Client: The target is a DUF4160 domain-containing protein from Treponema: MKLPKYYDFKVCGYYLYFTAKCIIEAFHVHASDSKLTEEGAAKFFVKENGGTEIQKKGVLSQKELKIIQKFIKENYKEMYKKWSALSDSGFFTGK

My starting nanobody, numbered sequentially along the chain, is: QVQLVESGGGLVQAGGSLRLSCAASGRTSSILLVGWFRQAPGKEREIVGAINWRRGGTYYADSVRGRVTISRDYAQNTVYLQMNSLKPEDTAVYYCAALGLISRGSDEGKKYHEYWGQGTQVTVSS

Co-folded model of the target and the binder:
Amino acid sequence: MKLPKYYDFKVCGYYLYFTAKCIIEAFHVHASDSKLTEEGAAKFFVKENGGTEIQKKGVLSQKELKIIQKFIKENYKEMYKKWSALSDSGFFTGK
Amino acid sequence: QVQLVESGGGLVQAGGSLRLSCAASGRTSSILLVGWFRQAPGKEREIVGAINWRRGGTYYADSVRGRVTISRDYAQNTVYLQMNSLKPEDTAVYYCAALGLISRGSDEGKKYHEYWGQGTQVTVSS
């Protein structure tokens, strides 16, 4: 079950979205191609300060990952509002 | 386990309205979220929107934002998709799906299942 994209636009060539698994775990952002292919997707946990921990790099380069992490840092509050409408979980705490 | 049954599909003229129903039965207390999806001929299945089962929070895809409303009838364990201002491009088979929690782990080991309805056809004529 794929859930909505965070935005209708791409960041450095990738859509940002979340999946059903993200709803039962801490706040996640996935980045993938136009088909939202899960095998190659990058996955980021998002902390309360907007910092991210990369759970999976997927097919993304270090440069692409850094660009997306910067975008998340700048926009995470808006993204959290979208994600939290559907999820009962909160920010990633690092464990 | 959760069973889902869609109803309310049919033929409608452009500009019209239609309400789809998704009746849930079984272990409905385990449901976390219900989503509405659609698949037009030759296209990939896409989300229309979703509702958090307990809190009622909703999310809508941009392609339908402002034209659809998802709601829940608590007493009947039923989720509705109200569609207004219908366009021919809304023609598709519409599915409801539920995410159900199977177990709650203390260490992030939560488990879940996806349950799907059979689908109901919506056809919008010009």

Consultant: Every structure and binding outcome here is computed rather than measured.

Client: Y59→R in CDR2: keep or toss, binding-wise?

Consultant: Toss; predicted binding worsens sharply. The binder's Y59 rests against target P4, K82 and L86 and hydrogen-bonds to the backbone of K5. With arginine, no reliable complex emerges. Replacing a flat ring with a flexible positive chain probably suits this lysine-flanked patch poorly.

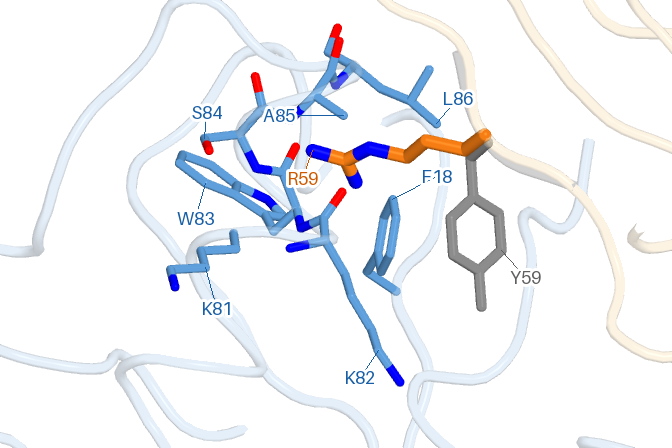
Y59→R overlaid on the earlier pose near target F18, K82 and L86, with the old side chain gray, the new one orange and target residues blue. Dashes in these pictures mark polar contacts in a single prediction; the discussion ignores those that don't recur across predictions.

Client: Claim: G57→P in CDR2 with L99→V in CDR3 gives a better predicted binder. Agree or disagree?

Consultant: Disagree; it is predicted to bind far worse. G57 only grazes target A85 and L86, while L99 packs against A20 and I23. The variant finds no dependable pose. Proline may distort the loop and valine may fall short, but their effects can't be separated.

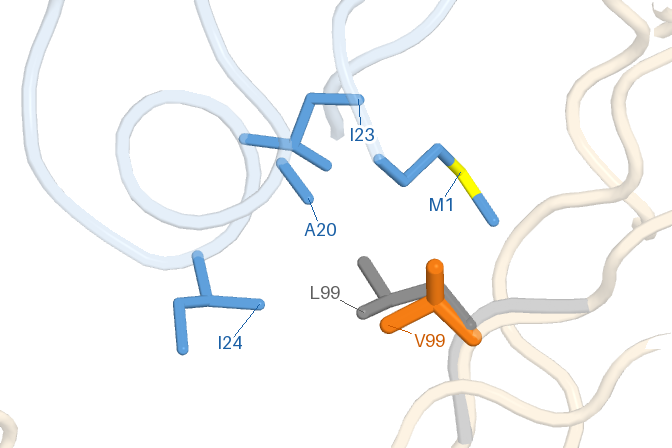
L99→V overlaid on the earlier pose near target M1, A20, I23 and I24.

Client: True or false: Y59→H changes predicted binding very little.

Consultant: False; predicted binding improves, making this the current lead. Histidine retains tyrosine's contacts, adds a hydrogen bond to the backbone of target P4 and reaches F18. The binder's L33 also picks up target M1. A smaller ring with hydrogen-bonding nitrogens seems to fit this partly greasy, partly polar site better.

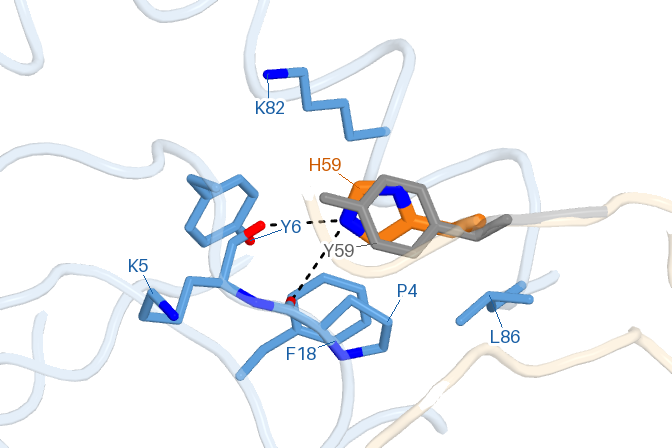
Y59→H beside target P4, K5, F18, K82 and L86.

Client: How would G57→L change the interaction with the target?

Consultant: It is expected to weaken it greatly. Leucine presses on target A85, which glycine only brushes, but the binder's H59 loses both backbone hydrogen bonds and L33 loses target M1. The added bulk likely nudges the binder out of position.

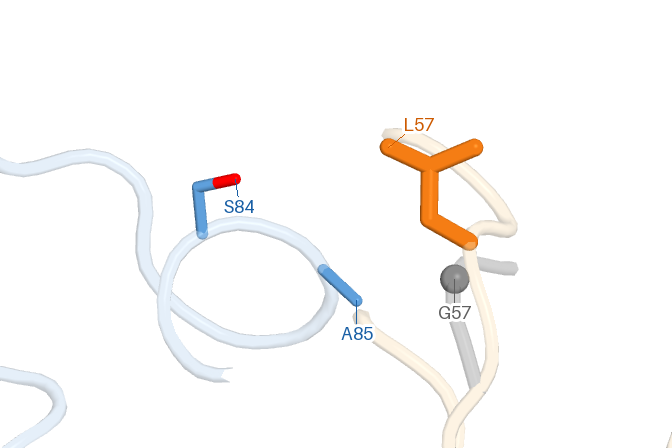
G57→L beside target S84 and A85.

Client: Is the variant with L99→I and G100→A, both in CDR3, worth synthesizing for tighter binding?

Consultant: Probably not; predicted binding looks about the same, so the current lead stands. Isoleucine keeps target A20 and trades I23 for M1, while the binder's L33 trades M1 for L86. Position 100 makes no lasting contact either way. The hydrophobic packing seems merely rearranged.

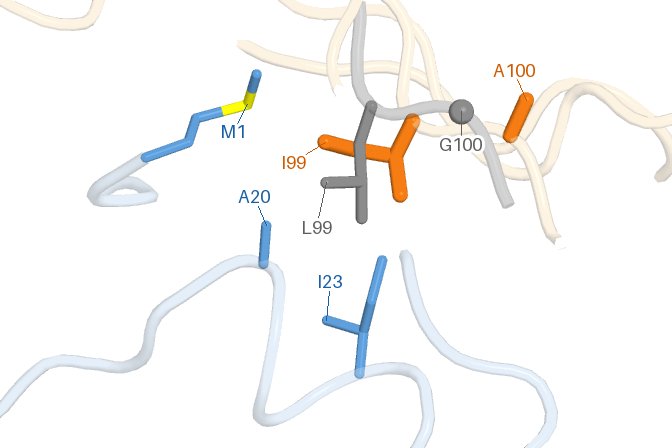
L99→I and G100→A near target M1, A20 and I23.

Client: R55→Y in CDR2: keep or toss?

Consultant: Toss; modelled binding drops steeply. R55 hydrogen-bonds to the backbone of target S84, A85 and S87 and forms a salt bridge with D88. Tyrosine merely leans on D88, and the binder's H59 and D62 lose backbone hydrogen bonds too. Arginine's charge and multiple donors appear well matched to the exposed carbonyls where a target helix ends.

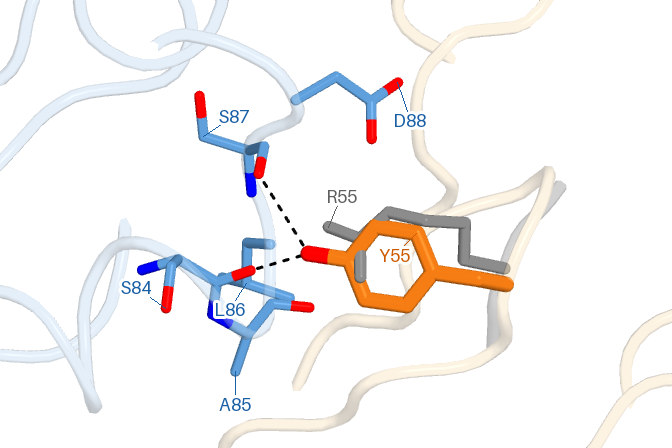
R55→Y beside target S84 through D88.

Client: Claim: N52→F, also in CDR2, is predicted to beat the current lead. Agree?

Consultant: Disagree; computed binding is much worse. N52 both touches target L86 and hydrogen-bonds to its backbone. With phenylalanine, the binder has no convincing placement. The ring can't supply that bond and is probably too large.

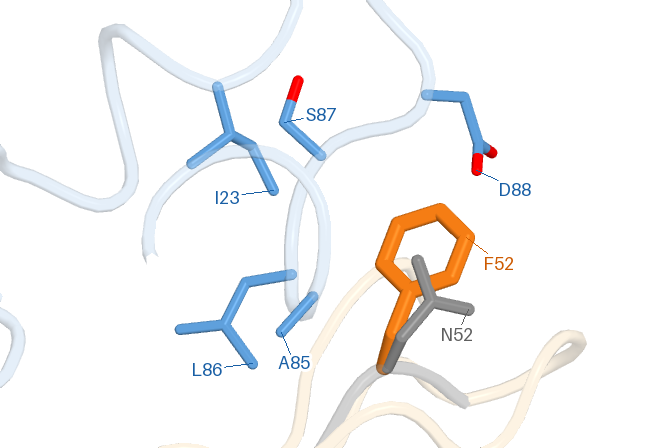
N52→F overlaid on the earlier pose near target I23, L86 and D88.

Client: True or false: R55→S with L99→M makes little difference to predicted binding.

Consultant: False; it deteriorates badly in the prediction. Serine holds none of arginine's contacts with target S84, A85, S87 and D88. Methionine keeps target A20 and swaps I23 for M1, and the binder's K110 lets go of target I24. Given the tyrosine result, losing R55 is the likelier cause, though this pair doesn't isolate it.

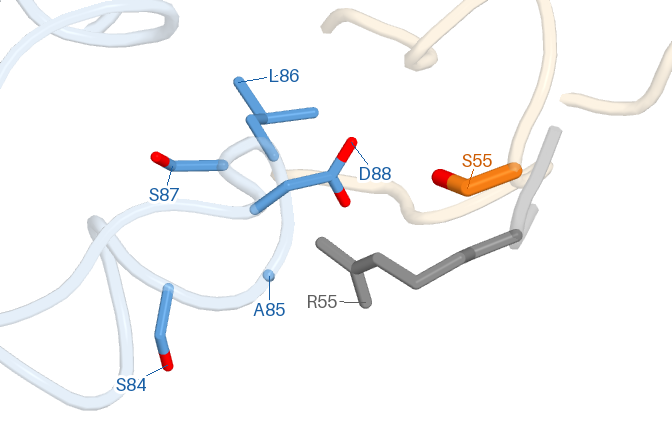
R55→S beside target S84 through D88.

Client: How would N52→H, with Y112→L in CDR3, affect the interaction?

Consultant: It is predicted to weaken it severely. In the current lead, N52 bonds to the backbone of target L86, and Y112 lies against K21 and I24. The variant yields no trustworthy complex. Histidine may crowd position 52, as phenylalanine seems to, but removing the tyrosine could also matter.

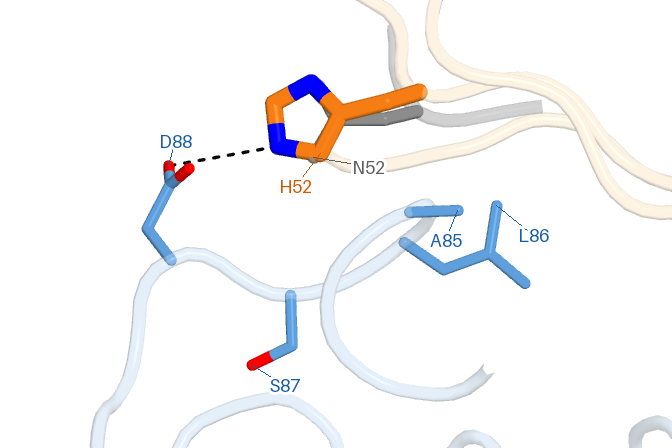
N52→H beside target A85 through D88.

Client: Is L32→V in CDR1, with H59→Y, worth making?

Consultant: No, it is predicted to bind worse. L32 skims target I23 and I24, and valine skims only I24. Tyrosine keeps target P4 and L86 but lacks histidine's backbone bonds and its contacts with F18 and K82. New contacts elsewhere, including a salt bridge from binder E44 to target K2, evidently don't compensate. This fits the earlier preference for histidine, although valine may contribute.

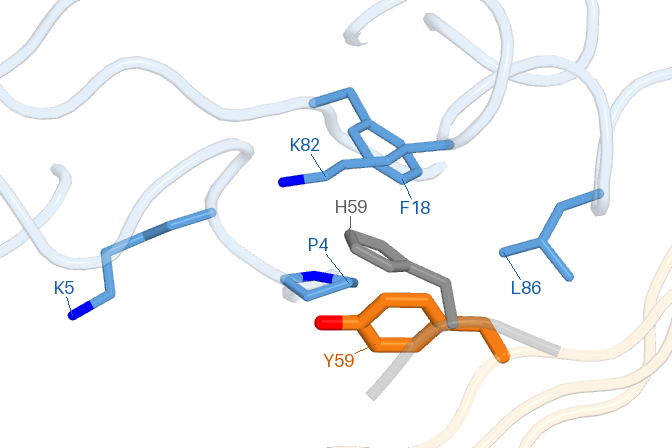
H59→Y beside target P4, K5, F18, K82 and L86.

Client: L32→P with Y112→M: keep or toss?

Consultant: Toss; predicted binding worsens. Proline gives up leucine's faint contacts, while methionine still meets target K21 and I24 as tyrosine does. Nearby packing shifts: the binder's L99 loses target I23, and H59 loses its bond to target P4. Proline may reshape CDR1, but either change could be responsible.

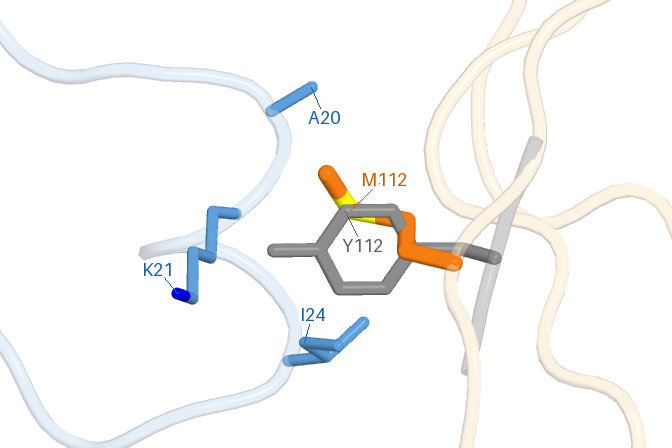
Y112→M beside target A20, K21 and I24.

Client: Claim: L33→N in CDR1 improves predicted binding. Agree or disagree?

Consultant: Disagree; it is expected to bind far worse. L33 nestles among target M1, L3 and I23, and with asparagine no credible pose remains. A polar amide probably pays to shed its water here and gets little back from such greasy neighbours.

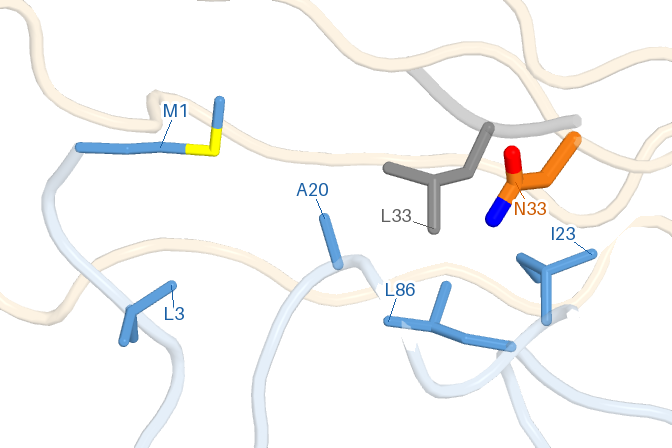
L33→N among target M1, L3, A20, I23 and L86.

Client: True or false: A50→I in CDR2 leaves predicted binding much as it is.

Consultant: False; modelled binding falls dramatically. A50 sits against target L86, and the isoleucine variant has no well-defined docking. Both side chains are hydrophobic, so size is the likely problem: there may be room for little beyond a methyl group.

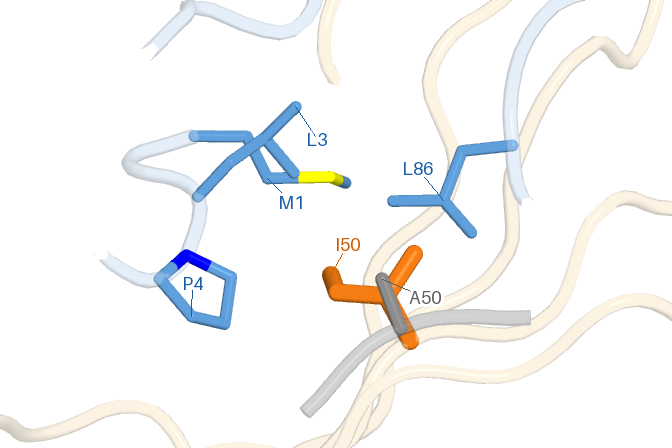
A50→I near target M1, L3, P4 and L86.

Client: What would N52→R do to the interaction?

Consultant: It would weaken it greatly, by prediction. Asparagine's hold on target L86 gives way to no reliable pose, even though acidic D88 is nearby. Phenylalanine, histidine and arginine are all larger than asparagine, which suggests this site needs a compact hydrogen-bonding group.

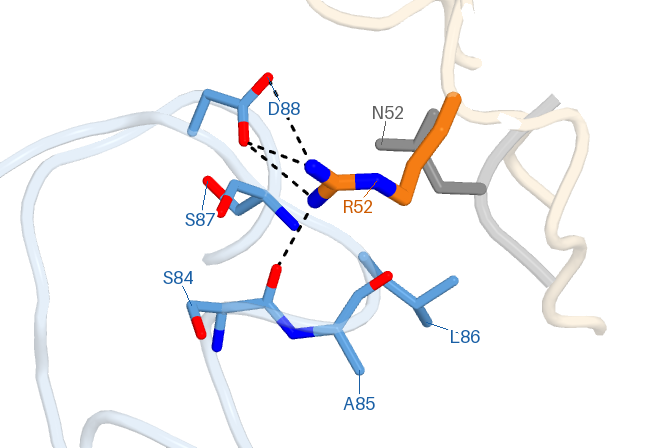
N52→R beside target S84 through D88.

Client: Is L33→R worth synthesizing for tighter binding?

Consultant: No, it is predicted to bind much worse. Leucine's packing with target M1, L3 and I23 is at stake, and the arginine variant never settles convincingly. As with asparagine, burying a polar group in this hydrophobic patch is probably costly.

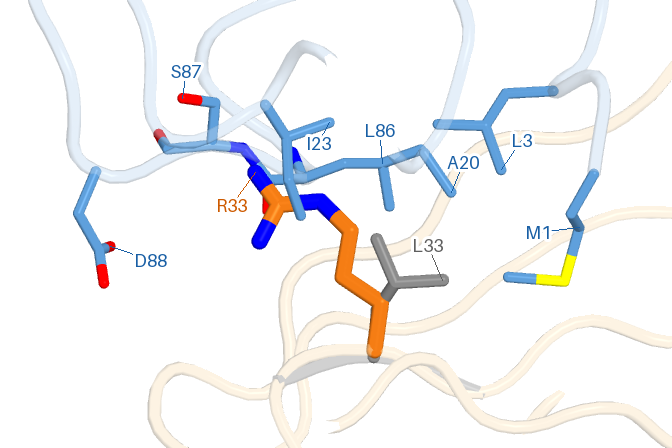
L33→R overlaid on the earlier pose near target M1, L3, I23 and L86.

Client: L99→M with K110→R, both in CDR3: keep or toss?

Consultant: Keep; predicted binding improves, and this becomes the current lead. Methionine packs against target M1 and A20, where leucine meets A20 and I23. Arginine rests on target I24 just as lysine does. Methionine's flexibility may help it fit, but isoleucine reaches the same partners in a variant with no predicted gain. The contacts don't explain the improvement, and neither change can take sole credit.

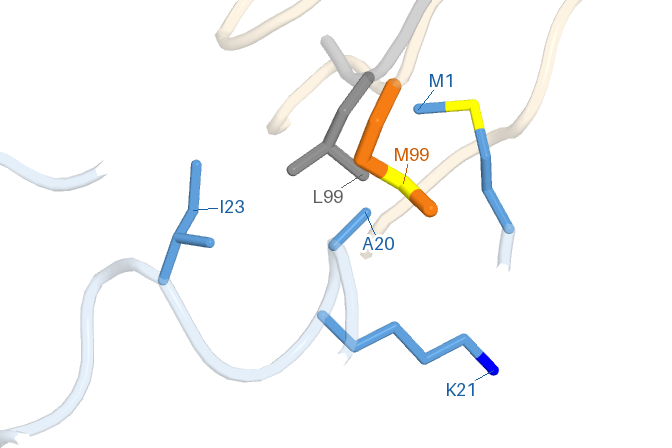
L99→M beside target M1, A20, K21 and I23.

Client: Claim: I51→P in CDR2 gives a better predicted binder than the current lead. Agree?

Consultant: Disagree; computed binding is far worse. I51 hardly touches target L86, yet proline leaves no dependable complex. It removes a backbone hydrogen-bond donor and restricts the chain, which probably misplaces the binder's neighbouring A50 and N52.

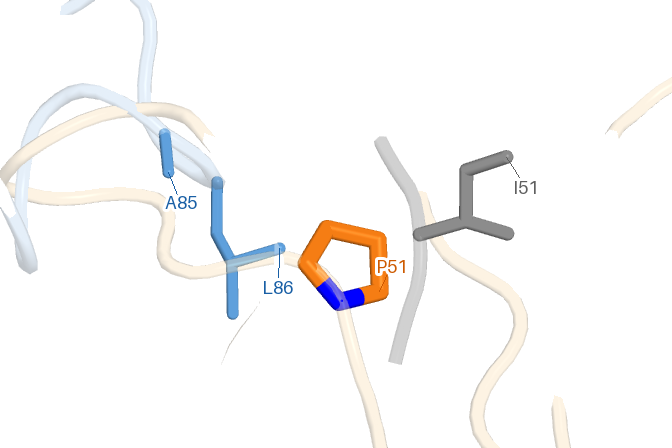
I51→P overlaid on the earlier pose near target A85 and L86.

Client: Which design comes out best overall?

Consultant: The one carrying Y59→H, L99→M and K110→R. It is predicted to bind far better than the starting nanobody, with moderate confidence in the modelled interface.

Its sequence is: QVQLVESGGGLVQAGGSLRLSCAASGRTSSILLVGWFRQAPGKEREIVGAINWRRGGTHYADSVRGRVTISRDYAQNTVYLQMNSLKPEDTAVYYCAAMGLISRGSDEGRKYHEYWGQGTQVTVSS

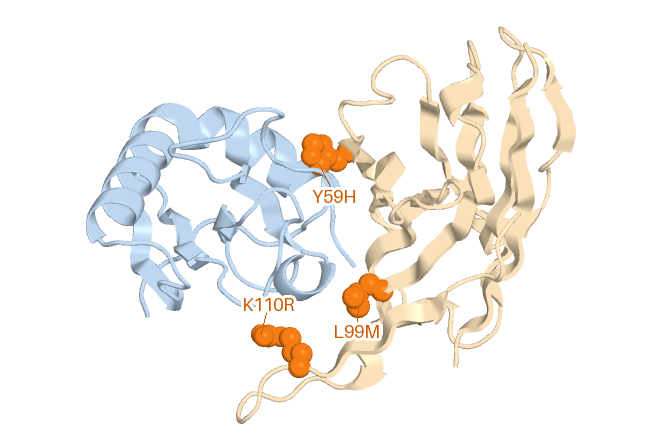
The whole final complex, with the target pale blue, the binder pale orange and side chains that differ from the start as orange spheres.

Client: What does this target want from a binder?

Consultant: The predictions favor a precisely fitted CDR2. That means arginine at 55 for target D88 and the nearby backbone, compact asparagine at 52 and small alanine at 50 against target L86, and histidine at 59 for the backbone of target P4 and K5.

They also favor hydrophobic cover for target M1, L3, A20 and I23, centred on the binder's L33. In CDR3, the best combination has M99 beside that patch and R110 on target I24, with Y112 retained against target K21 and I24. The binder's F37, I47 and E114 also contact the target's N-terminus, though no variant tests them.

The things to avoid, by these predictions, are polar or charged side chains at binder position 33, extra bulk at 50, 52 or 57, arginine at 59, proline at 51 and the loss of R55.